# Shaping a minibinder against a bacterial methyltransferase domain

The target is a bacterial methyltransferase domain-containing protein, and the binder is a 72-residue minibinder.

Target sequence: MADAAENAQHYEPEGLLERLKLALATMGRDRGRLGPEDLAPLDQFHSRGLDATIELAQALALDDSTRVVDIGSGLGGPSRYLAETYGCTVRGIDLSPPFVEAATFLAERAGLSGKVAYQCADALDLPFDDESFDVAWTQHVAMNIADRAALYRETSRVLRPGGRFAIFDVVAASDAPLHYPVPWARGPEASFLVSAQQMDRLLTEQGFRSLSQVDSTQAGIAWFAERQKARAGQSEPPVLGLPLAMGPGFGEMTANLARNLREGRAALVQAIYEKS

Starting design: GLSNKEIFKIEDEAAEEYKPELIEETKDILKDNKDKSKEEIKEMIREAKLELEYKKYDRFMERLRIALEAKQ

Modelled complex:
């Protein structure tokens, strides 16, 4: 399926914004500007929390003139980080209207509407002109996309020559099947991992050249272990968090992802490519 | 908003509400599926537990809403 919208982890998506507002009101945050610390529990949608985003961003020489497209923007954590930290303008796209609505709300509450904007769109048919962006960003998106070549072709199309493509992704690390559910799929019919080698081949075929590739699997394993330990010693109520978007089954999904990493079935890759 | 103490109390109450149901459903699965493999029964119990987690989460969210409204 070329469509990235349906996966096992989306919990009652039409109610997402209202659950988010309820969580914020419960915490006494229904008014005023939300800072990064307020939103940190949501922005851990990606393995390694914010660390992968920080590491990729530091490698890109971003500044306030940089135009970024965030493909599969979700709740908008990376978009908001880039805009807040570097002053970038960011256009996020996601196939899910409820996620676009929620991400827009969060950007407004964070005072970032002047720098980030979101729209509902298909990553395989981006609603932008050729060469409109300096940087493209995907973070945990390609696992749900069967036509990965079309994803990379569209990404190449909207980037200017010399533009950069930042990737944080889960890749296949062996022929062994994954333990399911995982955050992007209930079962194998909705999971489209490729190996790091295949990812590189597909990107090269679309005119990209690899600038860096980092296997961050061990950092991810450590992050999951530390997060599990932190949850056991938790002193704050868990009102704002990924179960608002993913449902209470999210814990099992992340445990299976960590298991797949430990068993060498999957790996985490952070990569930067350049469009020729 | 609600205090941390209020939120934890609501979470605990939602969890306790479904404890008897988990126990009873587990007993029913064991009783009704004696001819199934150990792995099949384990999977059935896992699925039942997950369904109850969704019910608990829905109840927790509803109790938060009610408690917030009562403060107005």

Nothing here is measured in the lab: every structure and every outcome is a computer prediction.

The binder meets the target with two helices. On helix 1, N4, I7 and F8 lie against the target's S235–V239 loop, while the nearby L2 forms a backbone hydrogen bond with target T26. On helix 2, Y54 and Y57 rest against target Y11 and P248, and Y57 also hydrogen-bonds to the backbone of target P243 and L244. Farther along, binder M61, R65 and L68 cover the target helix bearing R19, L22, A25 and T26.

Each trial alters the baseline, the best design so far, and is compared with it. Changes always refer to binder residues.

## Trial 1: F8R + L50S

Predicted affinity holds about level, and the baseline stays. F8 lies against target S235, E236 and P237, which arginine only grazes. L50, on helix 2, has marginal contact, and serine keeps none steadily. Neither original side chain appears essential.

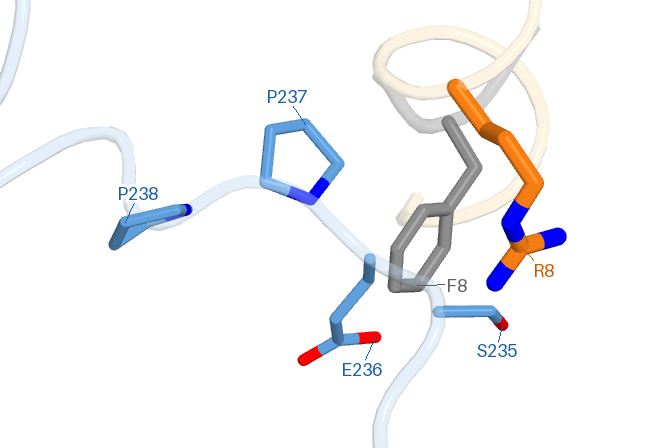
F8R beside target S235–P238, with the old side chain gray, the new one orange and target residues blue. These views use one predicted model apiece and draw its polar contacts as dashes; a bond that most other predictions lack is treated as absent in the text.

## Trial 2: I7Y + Y57L + L68H

This combination underperforms badly in silico and is dropped. The model cannot place it reliably, so only the old contacts offer clues. Leucine lacks Y57's ring and hydrogen-bonding hydroxyl. Tyrosine adds bulk where I7 fits among target T26, P237 and V239, and histidine brings polarity to L68's contact with target A25 and T26. Any of these could contribute.

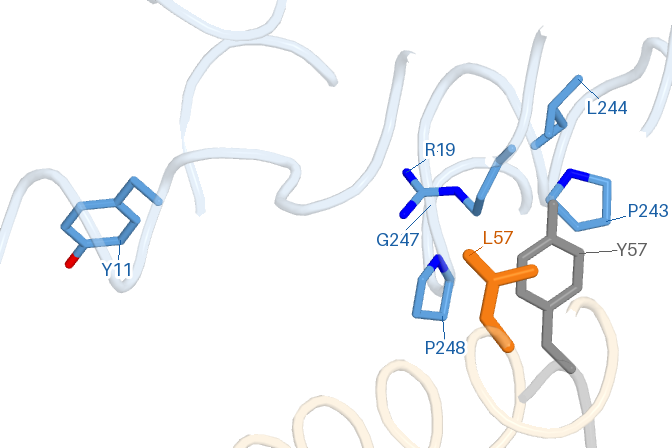
Y57L near target Y11, P243, L244 and P248.

## Trial 3: I7Q + L50F + L64A

By the model, this variant is much less likely to bind, so it is set aside. The polar Q7 keeps target T26 but trades P237 and V239 for P238. F50 reaches target P181 and R186, while A64 on helix 2 only brushes T26.

The whole binder shifts. Its E11 gains a salt bridge to target R231, but Y54 and Y57 leave target Y11, and Y57 loses its hydrogen bond to L244. The new contacts apparently cannot replace the old ones.

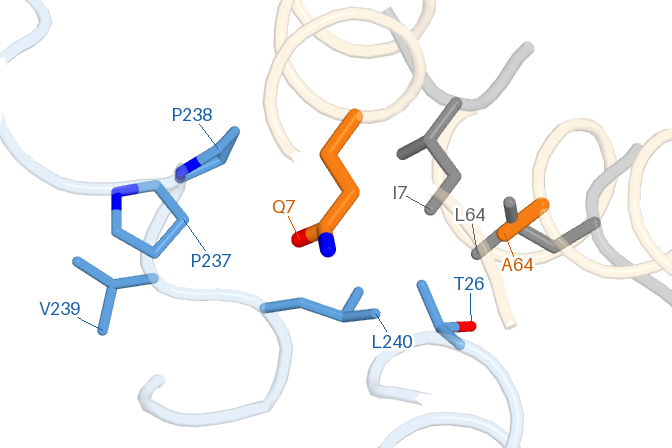
I7Q + L64A beside target T26 and P237–L240.

## Trial 4: Y57E + L64A

Predicted affinity falls steeply, no dependable pose emerges, and the pair is discarded. Glutamate would put a negative charge where Y57's ring meets target Y11, P243 and P248, probably a poor match for that largely nonpolar surface. L64A also shortens a nonpolar side chain near target L22, so the blame may be shared.

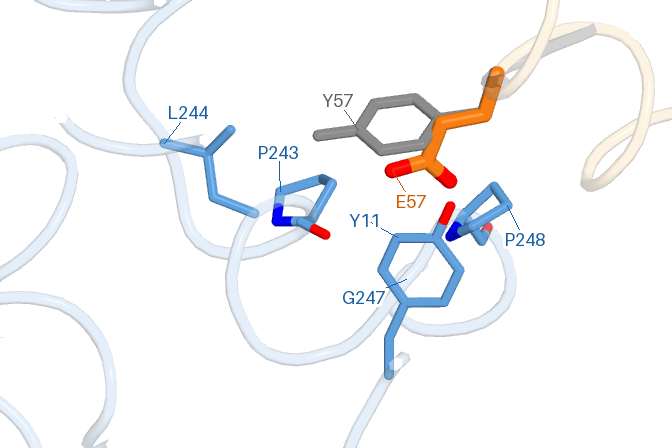
Y57E laid onto the baseline pose, near target Y11, P243 and P248.

## Trial 5: E11Q + L68V

The pair is expected to make little difference and is not adopted. Like glutamate, the binder's Q11 only skims target P238. V68 keeps T26 and exchanges A25 for L22, while binder M61 loses target L244. A smaller branched hydrophobe seems adequate at position 68.

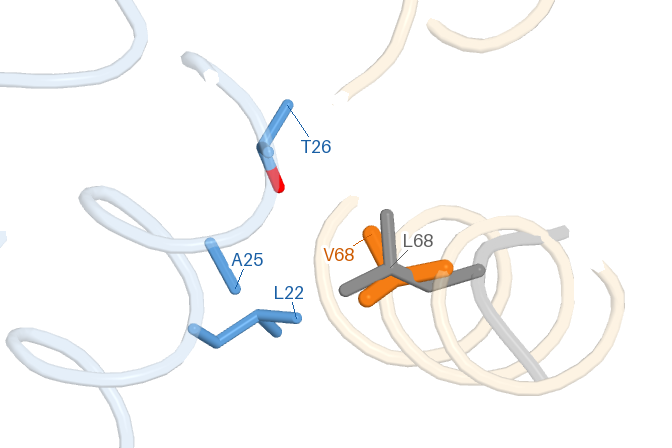
L68V beside target L22, A25 and T26.

## Trial 6: G1K + L50M + L64F

These changes are predicted to diminish binding sharply, leaving the pose uncertain and the baseline in place. All three original residues touch the target only lightly, so lost contacts explain little. A ring at position 64 might crowd target L22, T26 and V239, but that is conjecture.

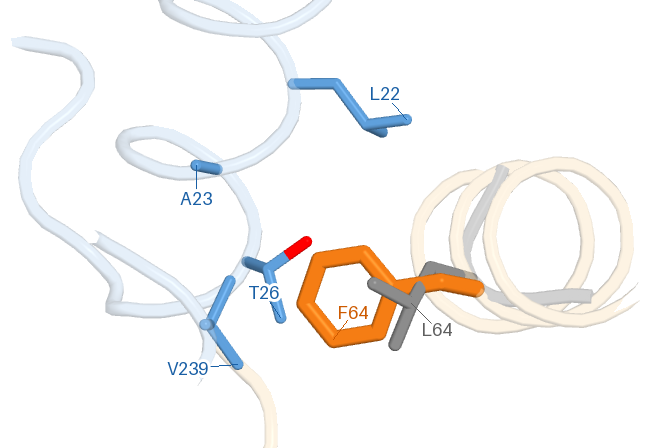
L64F laid onto the baseline pose, near target L22, A23, T26 and V239.

## Trial 7: N4K + M61L

This variant outperforms the baseline in silico, and both changes are carried forward. Position 4 moves from target P237 to E236, whose negative charge may suit lysine. L61 keeps target R19 and L22 but gives up L244, and binder E11 now rests on target P237. Leucine is less flexible than methionine and may cost less to order, though neither change is tested alone.

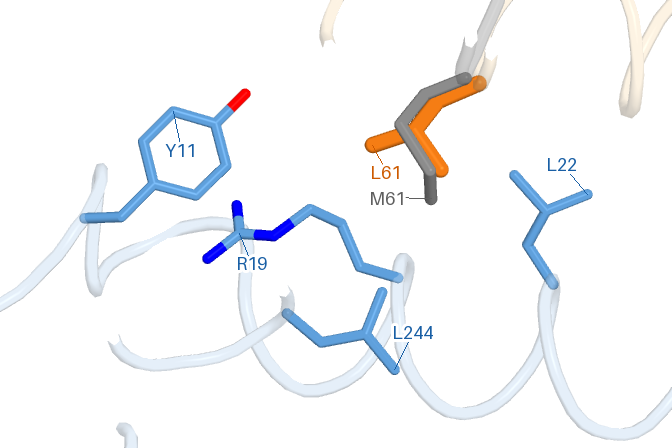
M61L among target Y11, R19, L22 and L244.

## Trial 8: G1L + Y57F

The pair is expected to hurt binding and is rejected. L1 settles against target M27 and G28, more contact than glycine makes. F57 still lies against target Y11, P243 and P248 and adds L244, but without a hydroxyl it cannot hydrogen-bond to the L244 backbone. That loss is a plausible cause, although G1L may contribute.

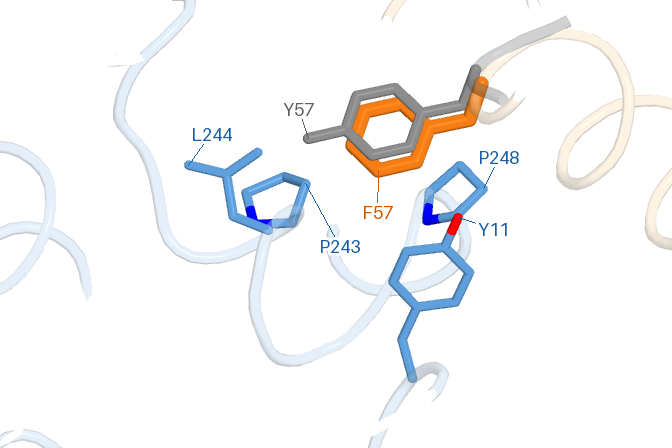
Y57F among target Y11, P243, L244 and P248.

## Trial 9: A48S + E51L + Y57E

The model rates this variant far less likely to bind and finds no convincing placement, so the baseline stands. A48 and E51, on helix 2, make no lasting target contact. Suspicion therefore falls on Y57E, which again removes both the ring and its hydrogen bond.

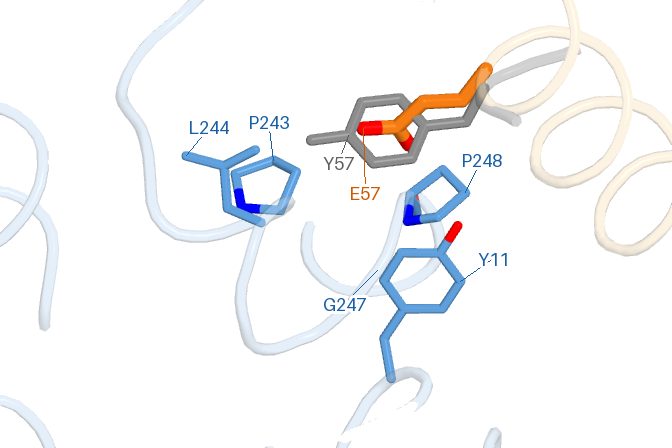
Y57E laid onto the baseline pose, near target Y11, L244 and P248.

## Trial 10: L2F + E53G + Y54V

Predicted affinity drops heavily, with no reliable pose, and none of the changes is kept. E53 and Y54 both lean on target P248, and Y54 also meets Y11 and G247. Glycine and valine would cover less of this surface, and both favor helices less. L2F meanwhile enlarges a side chain against target T26.

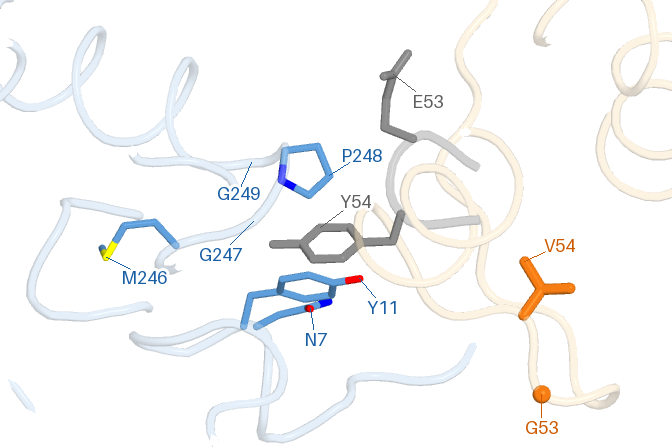
E53G + Y54V laid onto the baseline pose, near target Y11 and M246–G249.

## Trial 11: L2I + L68G

In silico, this pair underperforms severely and is abandoned. Its placement is unresolved, but both original leucines touch target T26. Isoleucine branches close to the backbone that hydrogen-bonds there. Glycine removes the side chain at 68 altogether, which may explain the contrast with valine, though L2I cannot be cleared.

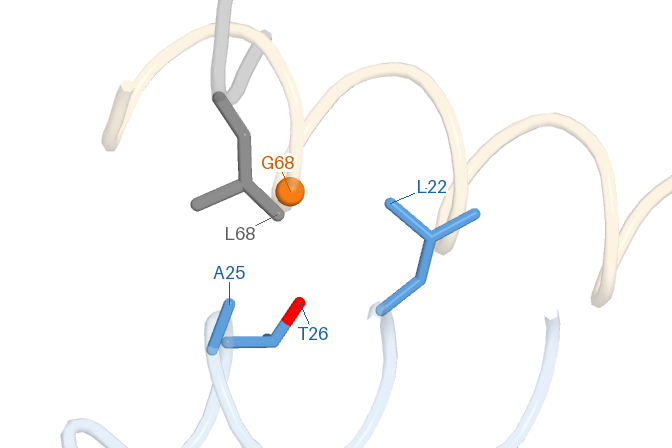
L68G beside target L22, A25 and T26.

## Trial 12: E11Y + A15S + F60Y

Together these are predicted to boost binding, and all three join the baseline. The binder's new Y11 covers target P238 as well as P237. F60 has no stable contact, whereas Y60 rests on P238 and hydrogen-bonds to its backbone. S15, on helix 1, stays clear of the target.

Binder I7 and F8 also pick up target P237, while K4 stops packing against E236. Aromatic rings pair well with prolines, so the tyrosines are the likeliest contributors.

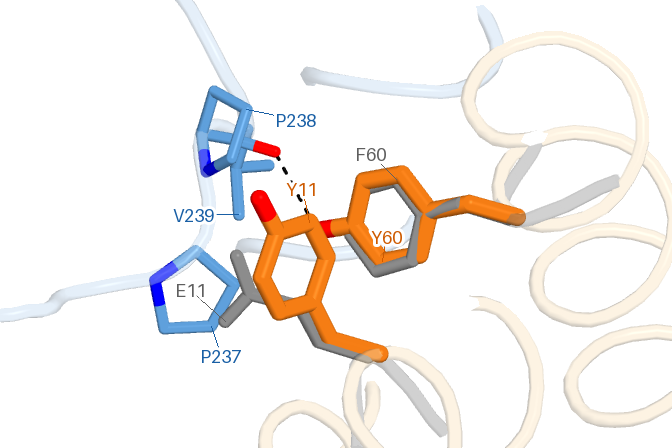
E11Y + F60Y beside target P237, P238 and V239.

## Trial 13: Y11L + E53P + Y60F

This set is expected to hurt greatly, yields no trustworthy pose, and is turned down. It removes the binder's Y11 ring from the target prolines and the hydroxyl that bonds to P238. Earlier baselines manage without either, which points toward E53P: proline can disrupt helix 2 just where it meets target P248.

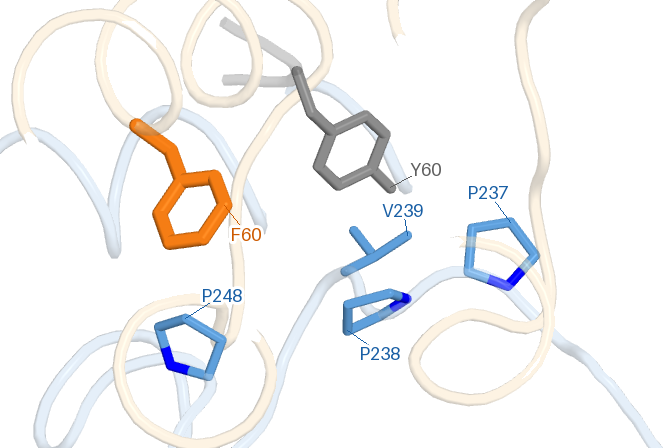
Y60F laid onto the baseline pose, near target P237–V239 and P248.

## Trial 14: F8W + E47L

Predicted affinity is essentially unchanged, so the baseline remains. F8 touches target P237, whereas W8 spreads across S235–P238 and hydrogen-bonds to the S235 backbone. Binder K4 gains P237, but binder Y11 loses it, perhaps offsetting the additions. Position 47, on helix 2, stays off the target.

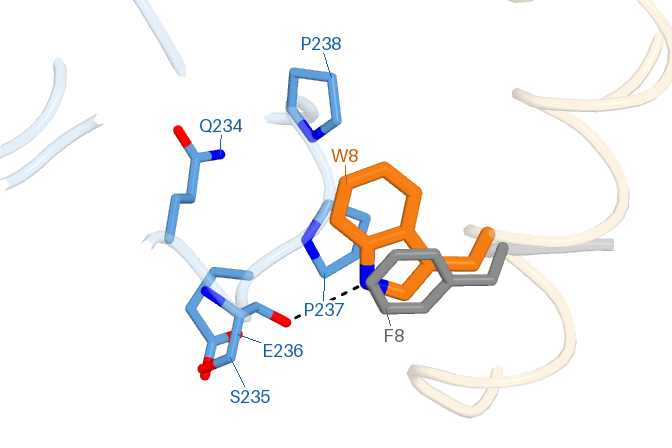
F8W beside target Q234–P238.

## The overall best design

The best design comes from trial 12 and carries N4K + E11Y + A15S + F60Y + M61L. It outperforms the start in silico, with a confidently modelled interface that includes a salt bridge from binder K4 to target E236.

Final design: GLSKKEIFKIYDEASEEYKPELIEETKDILKDNKDKSKEEIKEMIREAKLELEYKKYDRYLERLRIALEAKQ

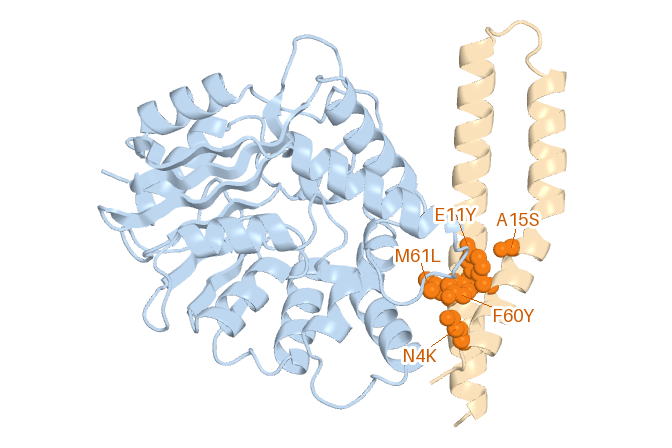
The final complex, with the target pale blue, the binder pale orange and side chains changed from the start as orange spheres.

## What this target wants

The predictions favor tyrosine at binder position 57, with its ring among target Y11, P243 and P248 and its hydroxyl at the L244 backbone. Every variant replacing it fares worse, though each carries other changes. Binder Y54 covers the neighboring surface, while tyrosines at 11 and 60 appear to suit the target's P237–P238 stretch.

Around target L22 and T26, the predictions favor medium aliphatic side chains: binder L2, I7, L61, L64 and L68, with valine tolerated at 68. Binder K4 and R46 supply positive charges opposite target E236 and E252. Position 8 is permissive, accepting phenylalanine, arginine or tryptophan.

The patterns to avoid, all inferred from combined changes, are a negative charge at 57, glycine or proline in helix 2's contact face, large size changes at 64, and new contacts that draw the binder away from target Y11.